# Side-chain swaps at an antibody interface with a DUF4911 protein

The starting design was an antibody Fv that sat against a largely helical surface of a bacterial DUF4911 domain-containing protein.

Target: MFYNEYAMIIYVKLKDPSNTVYFQSIIGTYSHLAWTRTEDAKEGLIKIISTNERVDEVKELLRNLKDEIEFEEVKI

Starting design: VH: EVKLQESGPSLVKPSQTLSLTCSVTGDSSRRLAISWIRQFPGNRLEYMGFVLYGGLTNYNPSLKSRISITRDTSKNQYYLDLNSVTTEDTAVYYCANFPMEYWGQGTTVTVSS VL: DIELTQSPATLSVTPGNSVSISCRASQSVNFNNEIDLLFWYQQKSHESPRLLIKYATTLESGIPSRFSGSGSGTDFTLSINSVETEDLAVYFCQQINDYPWTFGGGTKLEIK

Predicted starting complex, target first:
Amino acid sequence: MFYNEYAMIIYVKLKDPSNTVYFQSIIGTYSHLAWTRTEDAKEGLIKIISTNERVDEVKELLRNLKDEIEFEEVKI
Amino acid sequence: EVKLQESGPSLVKPSQTLSLTCSVTGDSSRRLAISWIRQFPGNRLEYMGFVLYGGLTNYNPSLKSRISITRDTSKNQYYLDLNSVTTEDTAVYYCANFPMEYWGQGTTVTVSS
Amino acid sequence: DIELTQSPATLSVTPGNSVSISCRASQSVNFNNEIDLLFWYQQKSHESPRLLIKYATTLESGIPSRFSGSGSGTDFTLSINSVETEDLAVYFCQQINDYPWTFGGGTKLEIK
Repeated sequence: MFYNEYAMIIYVKLKDPSNTVYFQSIIGTYSHLAWTRTEDAKEGLIKIISTNERVDEVKELLRNLKDEIEFEEVKI
Repeated sequence: EVKLQESGPSLVKPSQTLSLTCSVTGDSSRRLAISWIRQFPGNRLEYMGFVLYGGLTNYNPSLKSRISITRDTSKNQYYLDLNSVTTEDTAVYYCANFPMEYWGQGTTVTVSS
Repeated sequence: DIELTQSPATLSVTPGNSVSISCRASQSVNFNNEIDLLFWYQQKSHESPRLLIKYATTLESGIPSRFSGSGSGTDFTLSINSVETEDLAVYFCQQINDYPWTFGGGTKLEIK
């Protein structure tokens, strides 16, 4: 019997791609919640990988970051 | 241009709480994450933690039980509280934006009986 | 924690000569095989640190071109070509690849 834990993926697109390193550095300080990968540096597209158990905390982190960095969640 | 300035007491007794303020002035359109960094005698720098503009924090694990970083965005002020200080907390304390383009001038805090 | 080891601890130089300062990381500071999250700061006596180099090699706006950064992964170098008397300072490296973010122990540059 498996635990009901599985990967949850969020894609975000930064309005200013020059913020991709800053954005990922902040999320990286919460490495127990998620990790990230740049999917398209020119477009500012970032993949965020979490779990079903932790994704709500990741969304709270993202809400906090919206005060500083313009980005939107996107569907791929 | 953003300017940061630390303020607070220069002398704190052991076991008390060290409380400092970082005042941010200049370009008021900037919504900043603010870090606290300290520099011990002998030049060693230690990253203490940050608070995002939205209020979420992340602290150096070595300080996690003693540190609190908060802010009042209406005053554009950020606060550091460090509980239960010892003489080993004697340092120059800086605030800086993230990723540390702008630093305050630093404030020297001595912990002594 | 990623430990950053700087060498030498102290360096004396005659103005006009060039110097190199080493920063070695205990583990890679290369983020996602894309960018080194390594920074260099200058701190003059009684001043706060000043950002010189970001991402190992990128010169911060307003910094003289005699400063440059090189290296990757775990081994990094700050170079000062034709040192000037105003360069008297302590120099620090910093990484932000793994939290807590850490600084090197510093290299004191003295002018002869």

All structures and changes in binding were computed, not measured. Numbering is sequential along each chain; antibody residues are marked heavy or light, and all others belong to the target.

Heavy CDR-H2 stretched from target I26, T29 and Y30 to the helix bearing L61 through E68, where heavy R31 formed a salt bridge with D67. Heavy F98 rested on Y22, S25 and I26. The light chain met V21, Q24 and T29, and hydrogen-bonded to strand residues T36 and T38. Each step modified the template, meaning the best design up to that point.

## 1. Heavy G54→E and light Y55→S

Heavy G54 grazed N64 and D67, while light Y55 lay against V21. In this variant, predicted recognition of the target was far poorer than in the template. No reliable pose emerged, so explanations were tentative: glutamate may have repelled D67, or serine may have uncovered the hydrophobic V21.

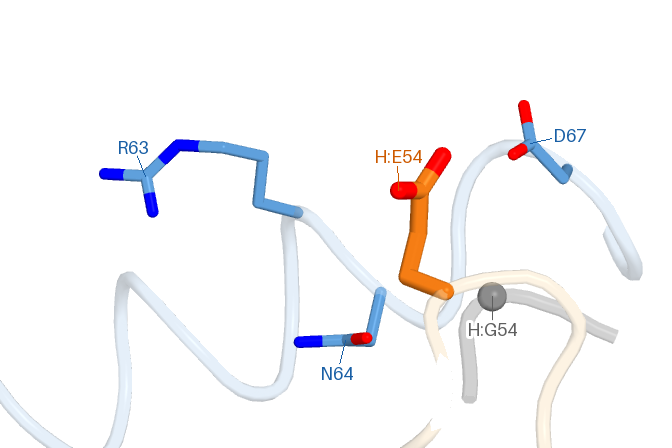
Heavy G54→E near R63, N64 and D67, with the old side chain gray, the new one orange and target residues blue. The close-ups each come from a single predicted structure, whose polar contacts are dashed; only those that persist from model to model count as bonds in the text.

## 2. Heavy F50→W and heavy L52→Y

Both positions lay in CDR-H2, heavy F50 against I26, T29 and Y30, and heavy L52 against I26 and L65. Against the template, the pair was predicted to lose heavily on binding. The complex could not be placed with confidence. Two larger side chains might have overcrowded the space around I26.

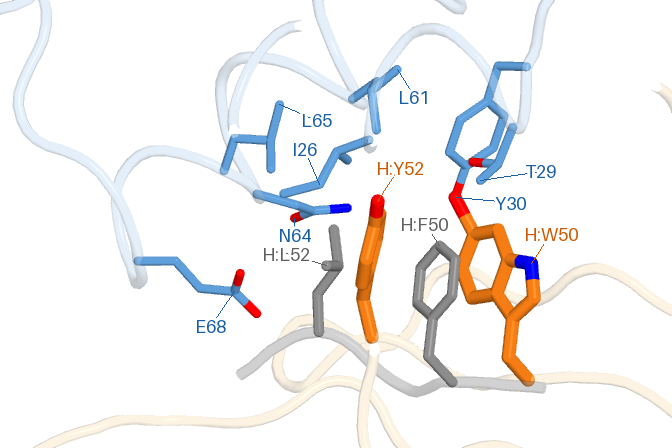
Heavy F50→W and heavy L52→Y among I26, T29, Y30, L65 and their neighbors.

## 3. Heavy L52→K and light N32→Q

Heavy L52 contacted I26 and L65, and light N32 hydrogen-bonded to the T36 backbone. The variant's modelled affinity seemed far lower than the template's. There was no dependable structure to inspect, but a charge between hydrophobic side chains was a plausible cost.

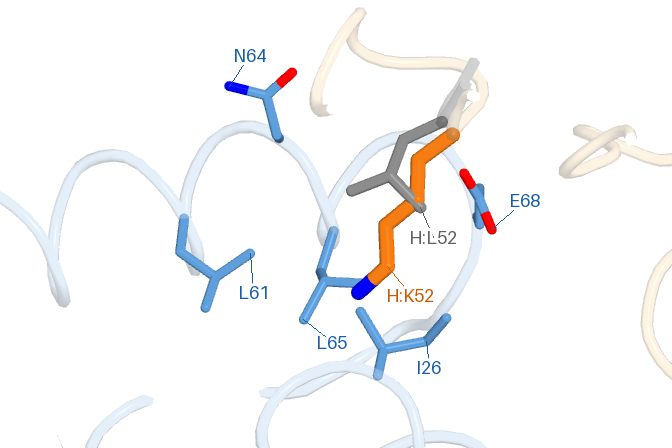
Heavy L52→K, laid onto the template's pose, near I26, L61 and L65.

## 4. Heavy F50→R and light I35→L

The heavy F50 ring met I26, T29 and Y30, while light I35 touched V21. With these swaps, computed recognition was poorer than in the template. The arginine hydrogen-bonded to T29 and Y30, and light L35 kept V21, but heavy L52 lost L65 and heavy F98 lost S25. The new polar bonds apparently did not repay the lost packing.

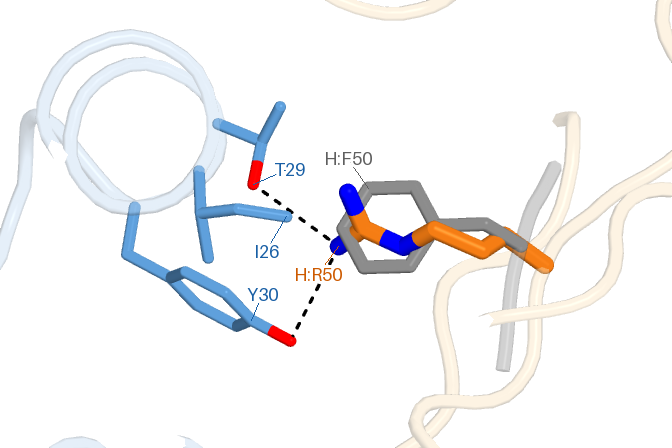
Heavy F50→R beside I26, T29 and Y30.

## 5. Heavy G54→H and light Y99→V

Heavy G54 made only glancing contact with N64 and D67; light Y99, in CDR-L3, rested on T29. Against the template, this pair was expected to lose on binding. Histidine packed against N64 and D67 and hydrogen-bonded to the latter, but valine scarcely reached T29. Despite some gains elsewhere, heavy F50 lost I26 and T29, and heavy L52 also lost I26. Loosening this central patch may have outweighed the additions.

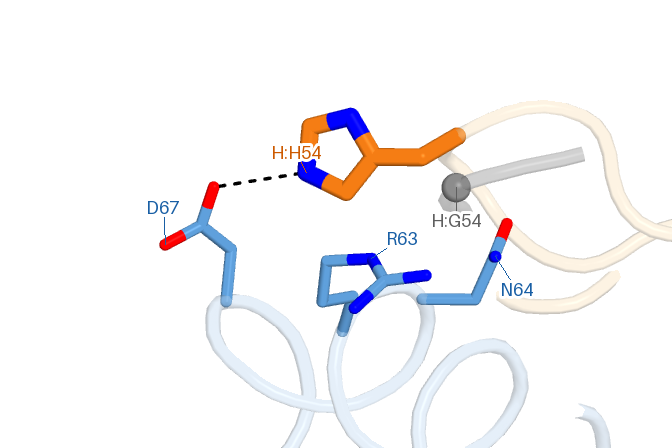
Heavy G54→H near R63, N64 and D67.

## 6. Heavy Y53→F and light L37→N

Heavy Y53 lay along D67 and E68, its backbone bonded to E68, while light L37 brushed V21 and S25. The variant's predicted affinity appeared lower than the template's. Phenylalanine preserved the tyrosine's contacts and asparagine hydrogen-bonded to S25, although heavy F50 lost I26. These changes did not clearly explain the result.

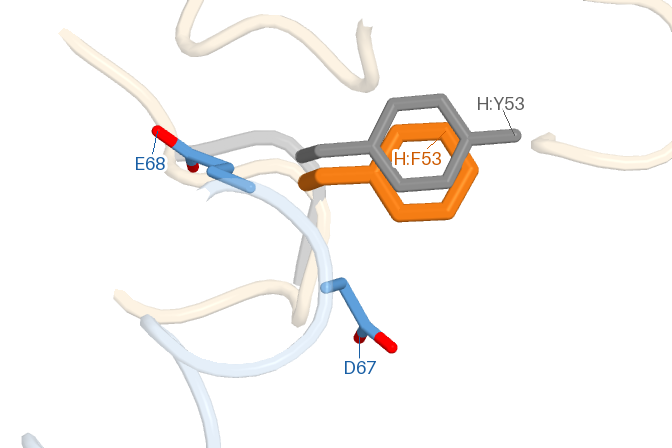
Heavy Y53→F alongside D67 and E68.

## 7. Light N32→G and light E34→D

In CDR-L1, light N32 bonded to the T36 backbone and light E34 to T38. In this variant, modelled recognition about equalled that of the template, which remained the starting design. Neither replacement held a steady target contact, suggesting that the two original hydrogen bonds contributed little on balance.

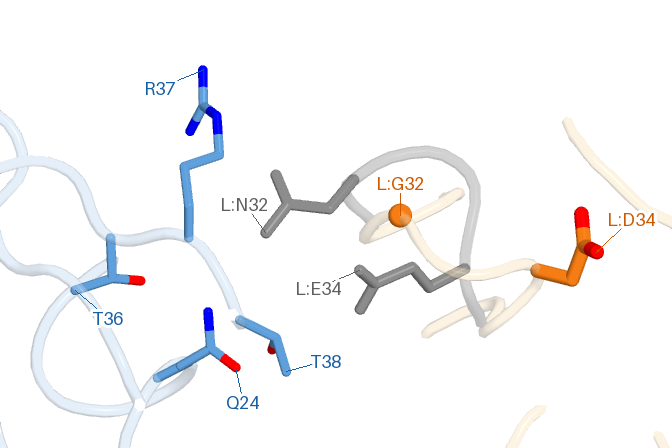
Light N32→G and light E34→D facing Q24, T36, R37 and T38.

## 8. Heavy L32→Y and light F31→L

Heavy L32, in CDR-H1, hardly reached E68, and light F31 leaned on Q24. Against the template, the pair was predicted to win on binding, and both swaps were carried forward. Tyrosine remained marginal at E68 and leucine still met Q24, while light N32 moved its hydrogen bond from the T36 backbone to Q24. The smaller leucine may have let CDR-L1 settle differently, but neither swap could be credited alone.

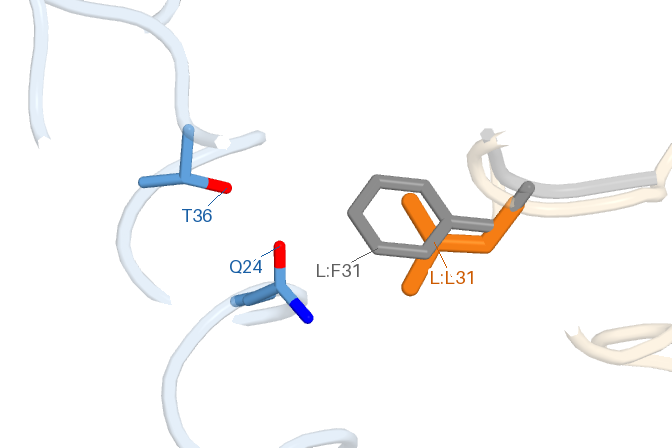
Light F31→L near Q24 and T36.

## 9. Heavy Y32→H and heavy L56→V

Heavy Y32 skimmed E68, whereas heavy L56 packed against Y30, L61 and N64 and bonded to N64 through its backbone. The variant's computed affinity seemed about the same as the template's, and it was not adopted. Histidine bonded to N19 and contacted Y22, but valine retained only packing against N64. New backbone hydrogen bonds appeared nearby, while the heavy R31 salt bridge disappeared. Gains and losses perhaps cancelled.

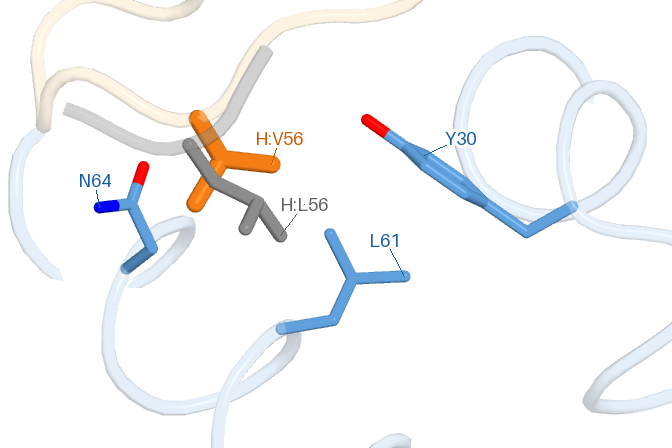
Heavy L56→V beside Y30, L61 and N64.

## 10. Light E34→D and light Y99→A

Light E34 hydrogen-bonded to T38, and light Y99 covered T29. With both shortened, predicted recognition was poorer than in the template. Aspartate only grazed T38. Alanine still touched T29, but heavy N58 lost its hydrogen bonds there and heavy F50 lost I26. Since light E34→D had been tolerated in step 7, albeit in another combination, the missing ring was the likelier cause.

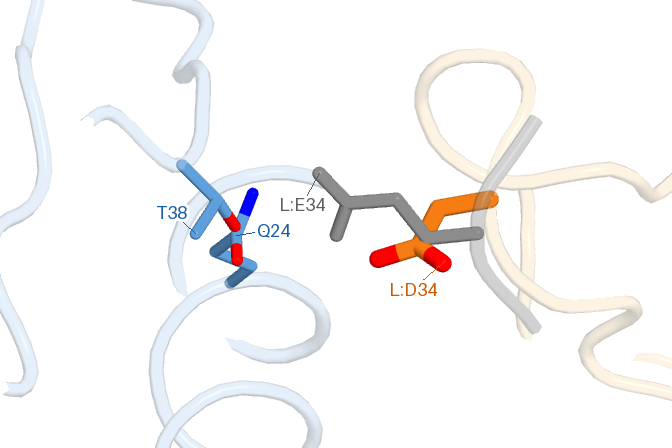
Light E34→D near Q24 and T38.

## 11. Heavy L52→I and light L37→W

In this template heavy L52 met I26, N64 and L65, while light L37 lay at the fringe of V21 and S25. The pair was expected to lose by a wide margin on binding, and it yielded no trustworthy pose. Isoleucine's branching near the backbone or tryptophan's bulk could have spoiled the fit.

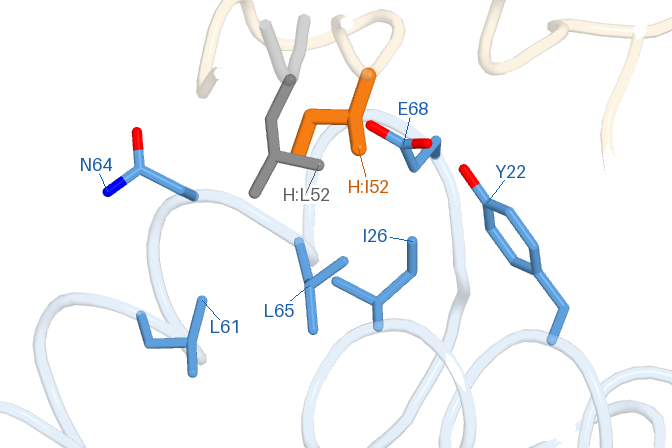
Heavy L52→I among I26, N64, L65 and surrounding target residues.

## 12. Heavy R31→H and heavy N58→F

Heavy R31 formed the salt bridge with D67. Heavy N58 bonded to both the side chain and backbone of T29 and packed against T29 and Y30. The variant's modelled affinity appeared far below the template's. Histidine still touched D67 and bonded to its backbone, while phenylalanine merely rested on T29. Losing the charge pair, the T29 hydrogen bonds, or both probably accounted for the drop.

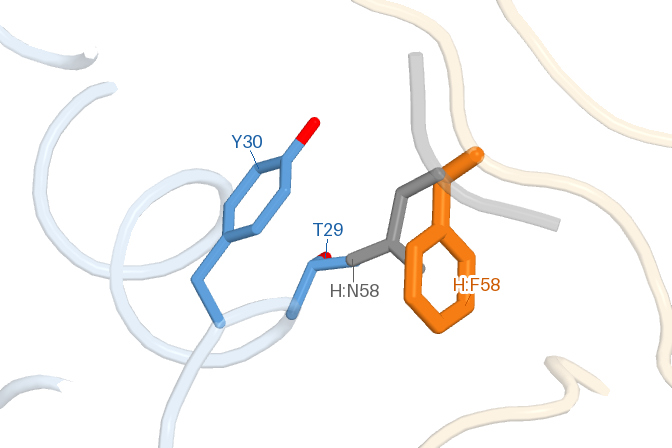
Heavy N58→F beside T29 and Y30.

## 13. Light N32→Q and light W101→L

Light N32 hydrogen-bonded to Q24, and light W101 pressed on T29. In this variant, computed recognition improved over the template, and both swaps were kept. Glutamine bonded to Q24, T36 and the backbones of T36 and T38, and lay against R37. Leucine largely withdrew from T29, while heavy P99 gained contact with Y22. Glutamine's extra methylene plausibly let its amide span helix and strand, though its effect was not isolated. Its presence here also pointed to heavy L52→K as the liability in step 3.

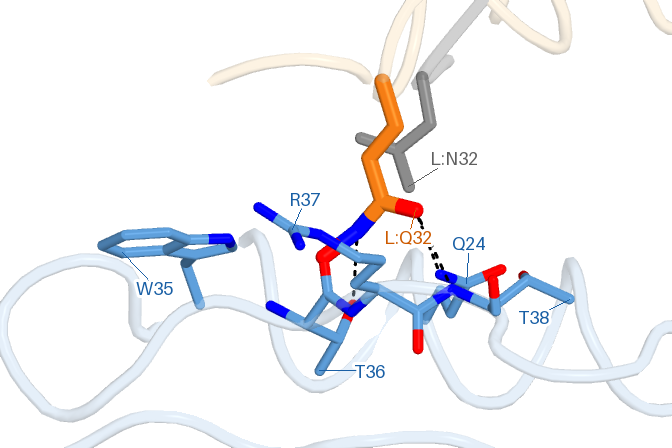
Light N32→Q with Q24 and target residues W35 through T38.

## 14. Heavy F50→L and light I35→L

Heavy F50 still contacted I26, T29 and Y30, and light I35 sat on V21. Against the new template, the pair was predicted to lose badly on binding. Heavy L50 only brushed Y30; light L35 kept V21, although light Q32 lost its bond to Q24. Removal of the ring seemed the main cost, but light I35→L accompanied it both here and in step 4 and could not be cleared.

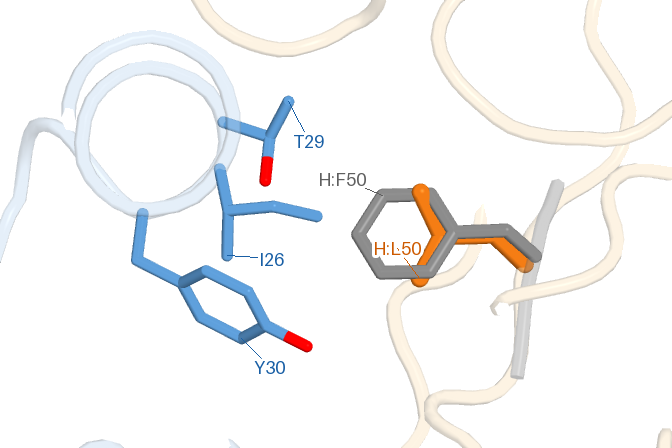
Heavy F50→L near I26, T29 and Y30.

## 15. Heavy P99→L and light Y99→H

Heavy P99, in CDR-H3, touched Y22, and light Y99 lay on T29. The variant's predicted affinity seemed higher than the template's, and both swaps were retained. Each replacement kept the same partner, and heavy F50 lost I26, so the contacts did not explain the gain. Unlike valine and alanine, histidine preserved a flat ring at T29, which may be why it was accommodated.

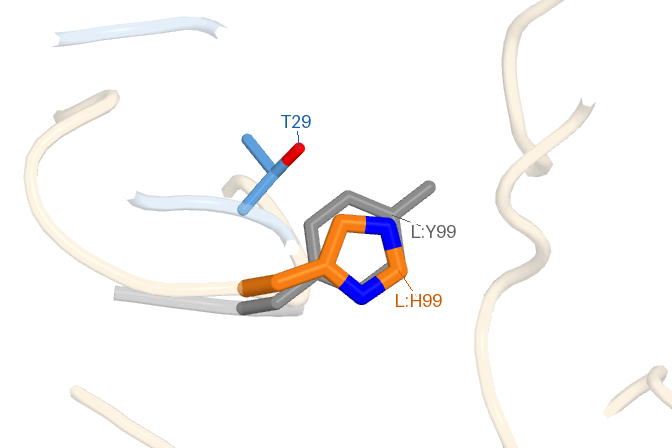
Light Y99→H beside T29.

## The resulting design and the target's preferences

The best design came from step 15 and was predicted to bind far better than the start. It carried heavy L32→Y and P99→L, together with light F31→L, N32→Q, Y99→H and W101→L.

Final design: VH: EVKLQESGPSLVKPSQTLSLTCSVTGDSSRRYAISWIRQFPGNRLEYMGFVLYGGLTNYNPSLKSRISITRDTSKNQYYLDLNSVTTEDTAVYYCANFLMEYWGQGTTVTVSS VL: DIELTQSPATLSVTPGNSVSISCRASQSVNLQNEIDLLFWYQQKSHESPRLLIKYATTLESGIPSRFSGSGSGTDFTLSINSVETEDLAVYFCQQINDHPLTFGGGTKLEIK

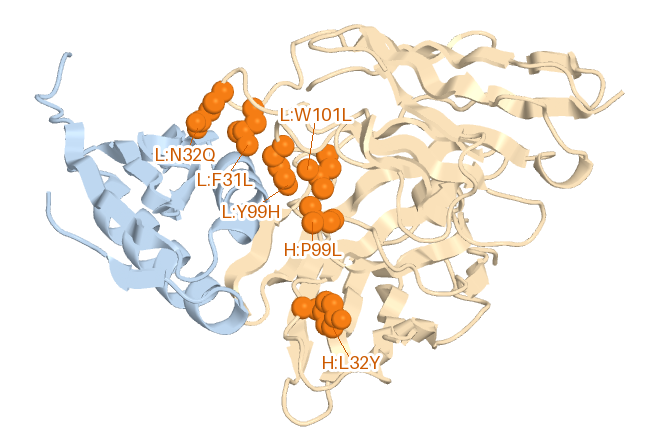
The whole final complex, with the target pale blue, the antibody pale orange and side chains differing from the start as orange spheres.

The predictions favored a closely fitted, largely hydrophobic center: phenylalanine at heavy 50 against T29 and Y30, leucine at heavy 52 against I26 and L65, and heavy F98 and L99 at Y22. Heavy Y53 and L56 extended the packing along the helix bearing N64 and E68, supported by CDR-H2 backbone hydrogen bonds. On the light chain, the preferred design had a ring at position 99 over T29, leucine at 31 against Q24, and light I35 and Y55 over V21.

The favored polar groups were asparagine at heavy 58 for T29, glutamine at light 32 to reach both Q24 and the strand, and arginine at heavy 31 for D67, although one variant lost that salt bridge without a net penalty. Light E34 and W101 appeared more replaceable.

Because swaps came in pairs, these assignments remained inferences. Within that limit, the predictions argued against charge, added bulk or altered shape at heavy 50 and 52, against small aliphatic residues at light 99, and against trading central packing for extra hydrogen bonds.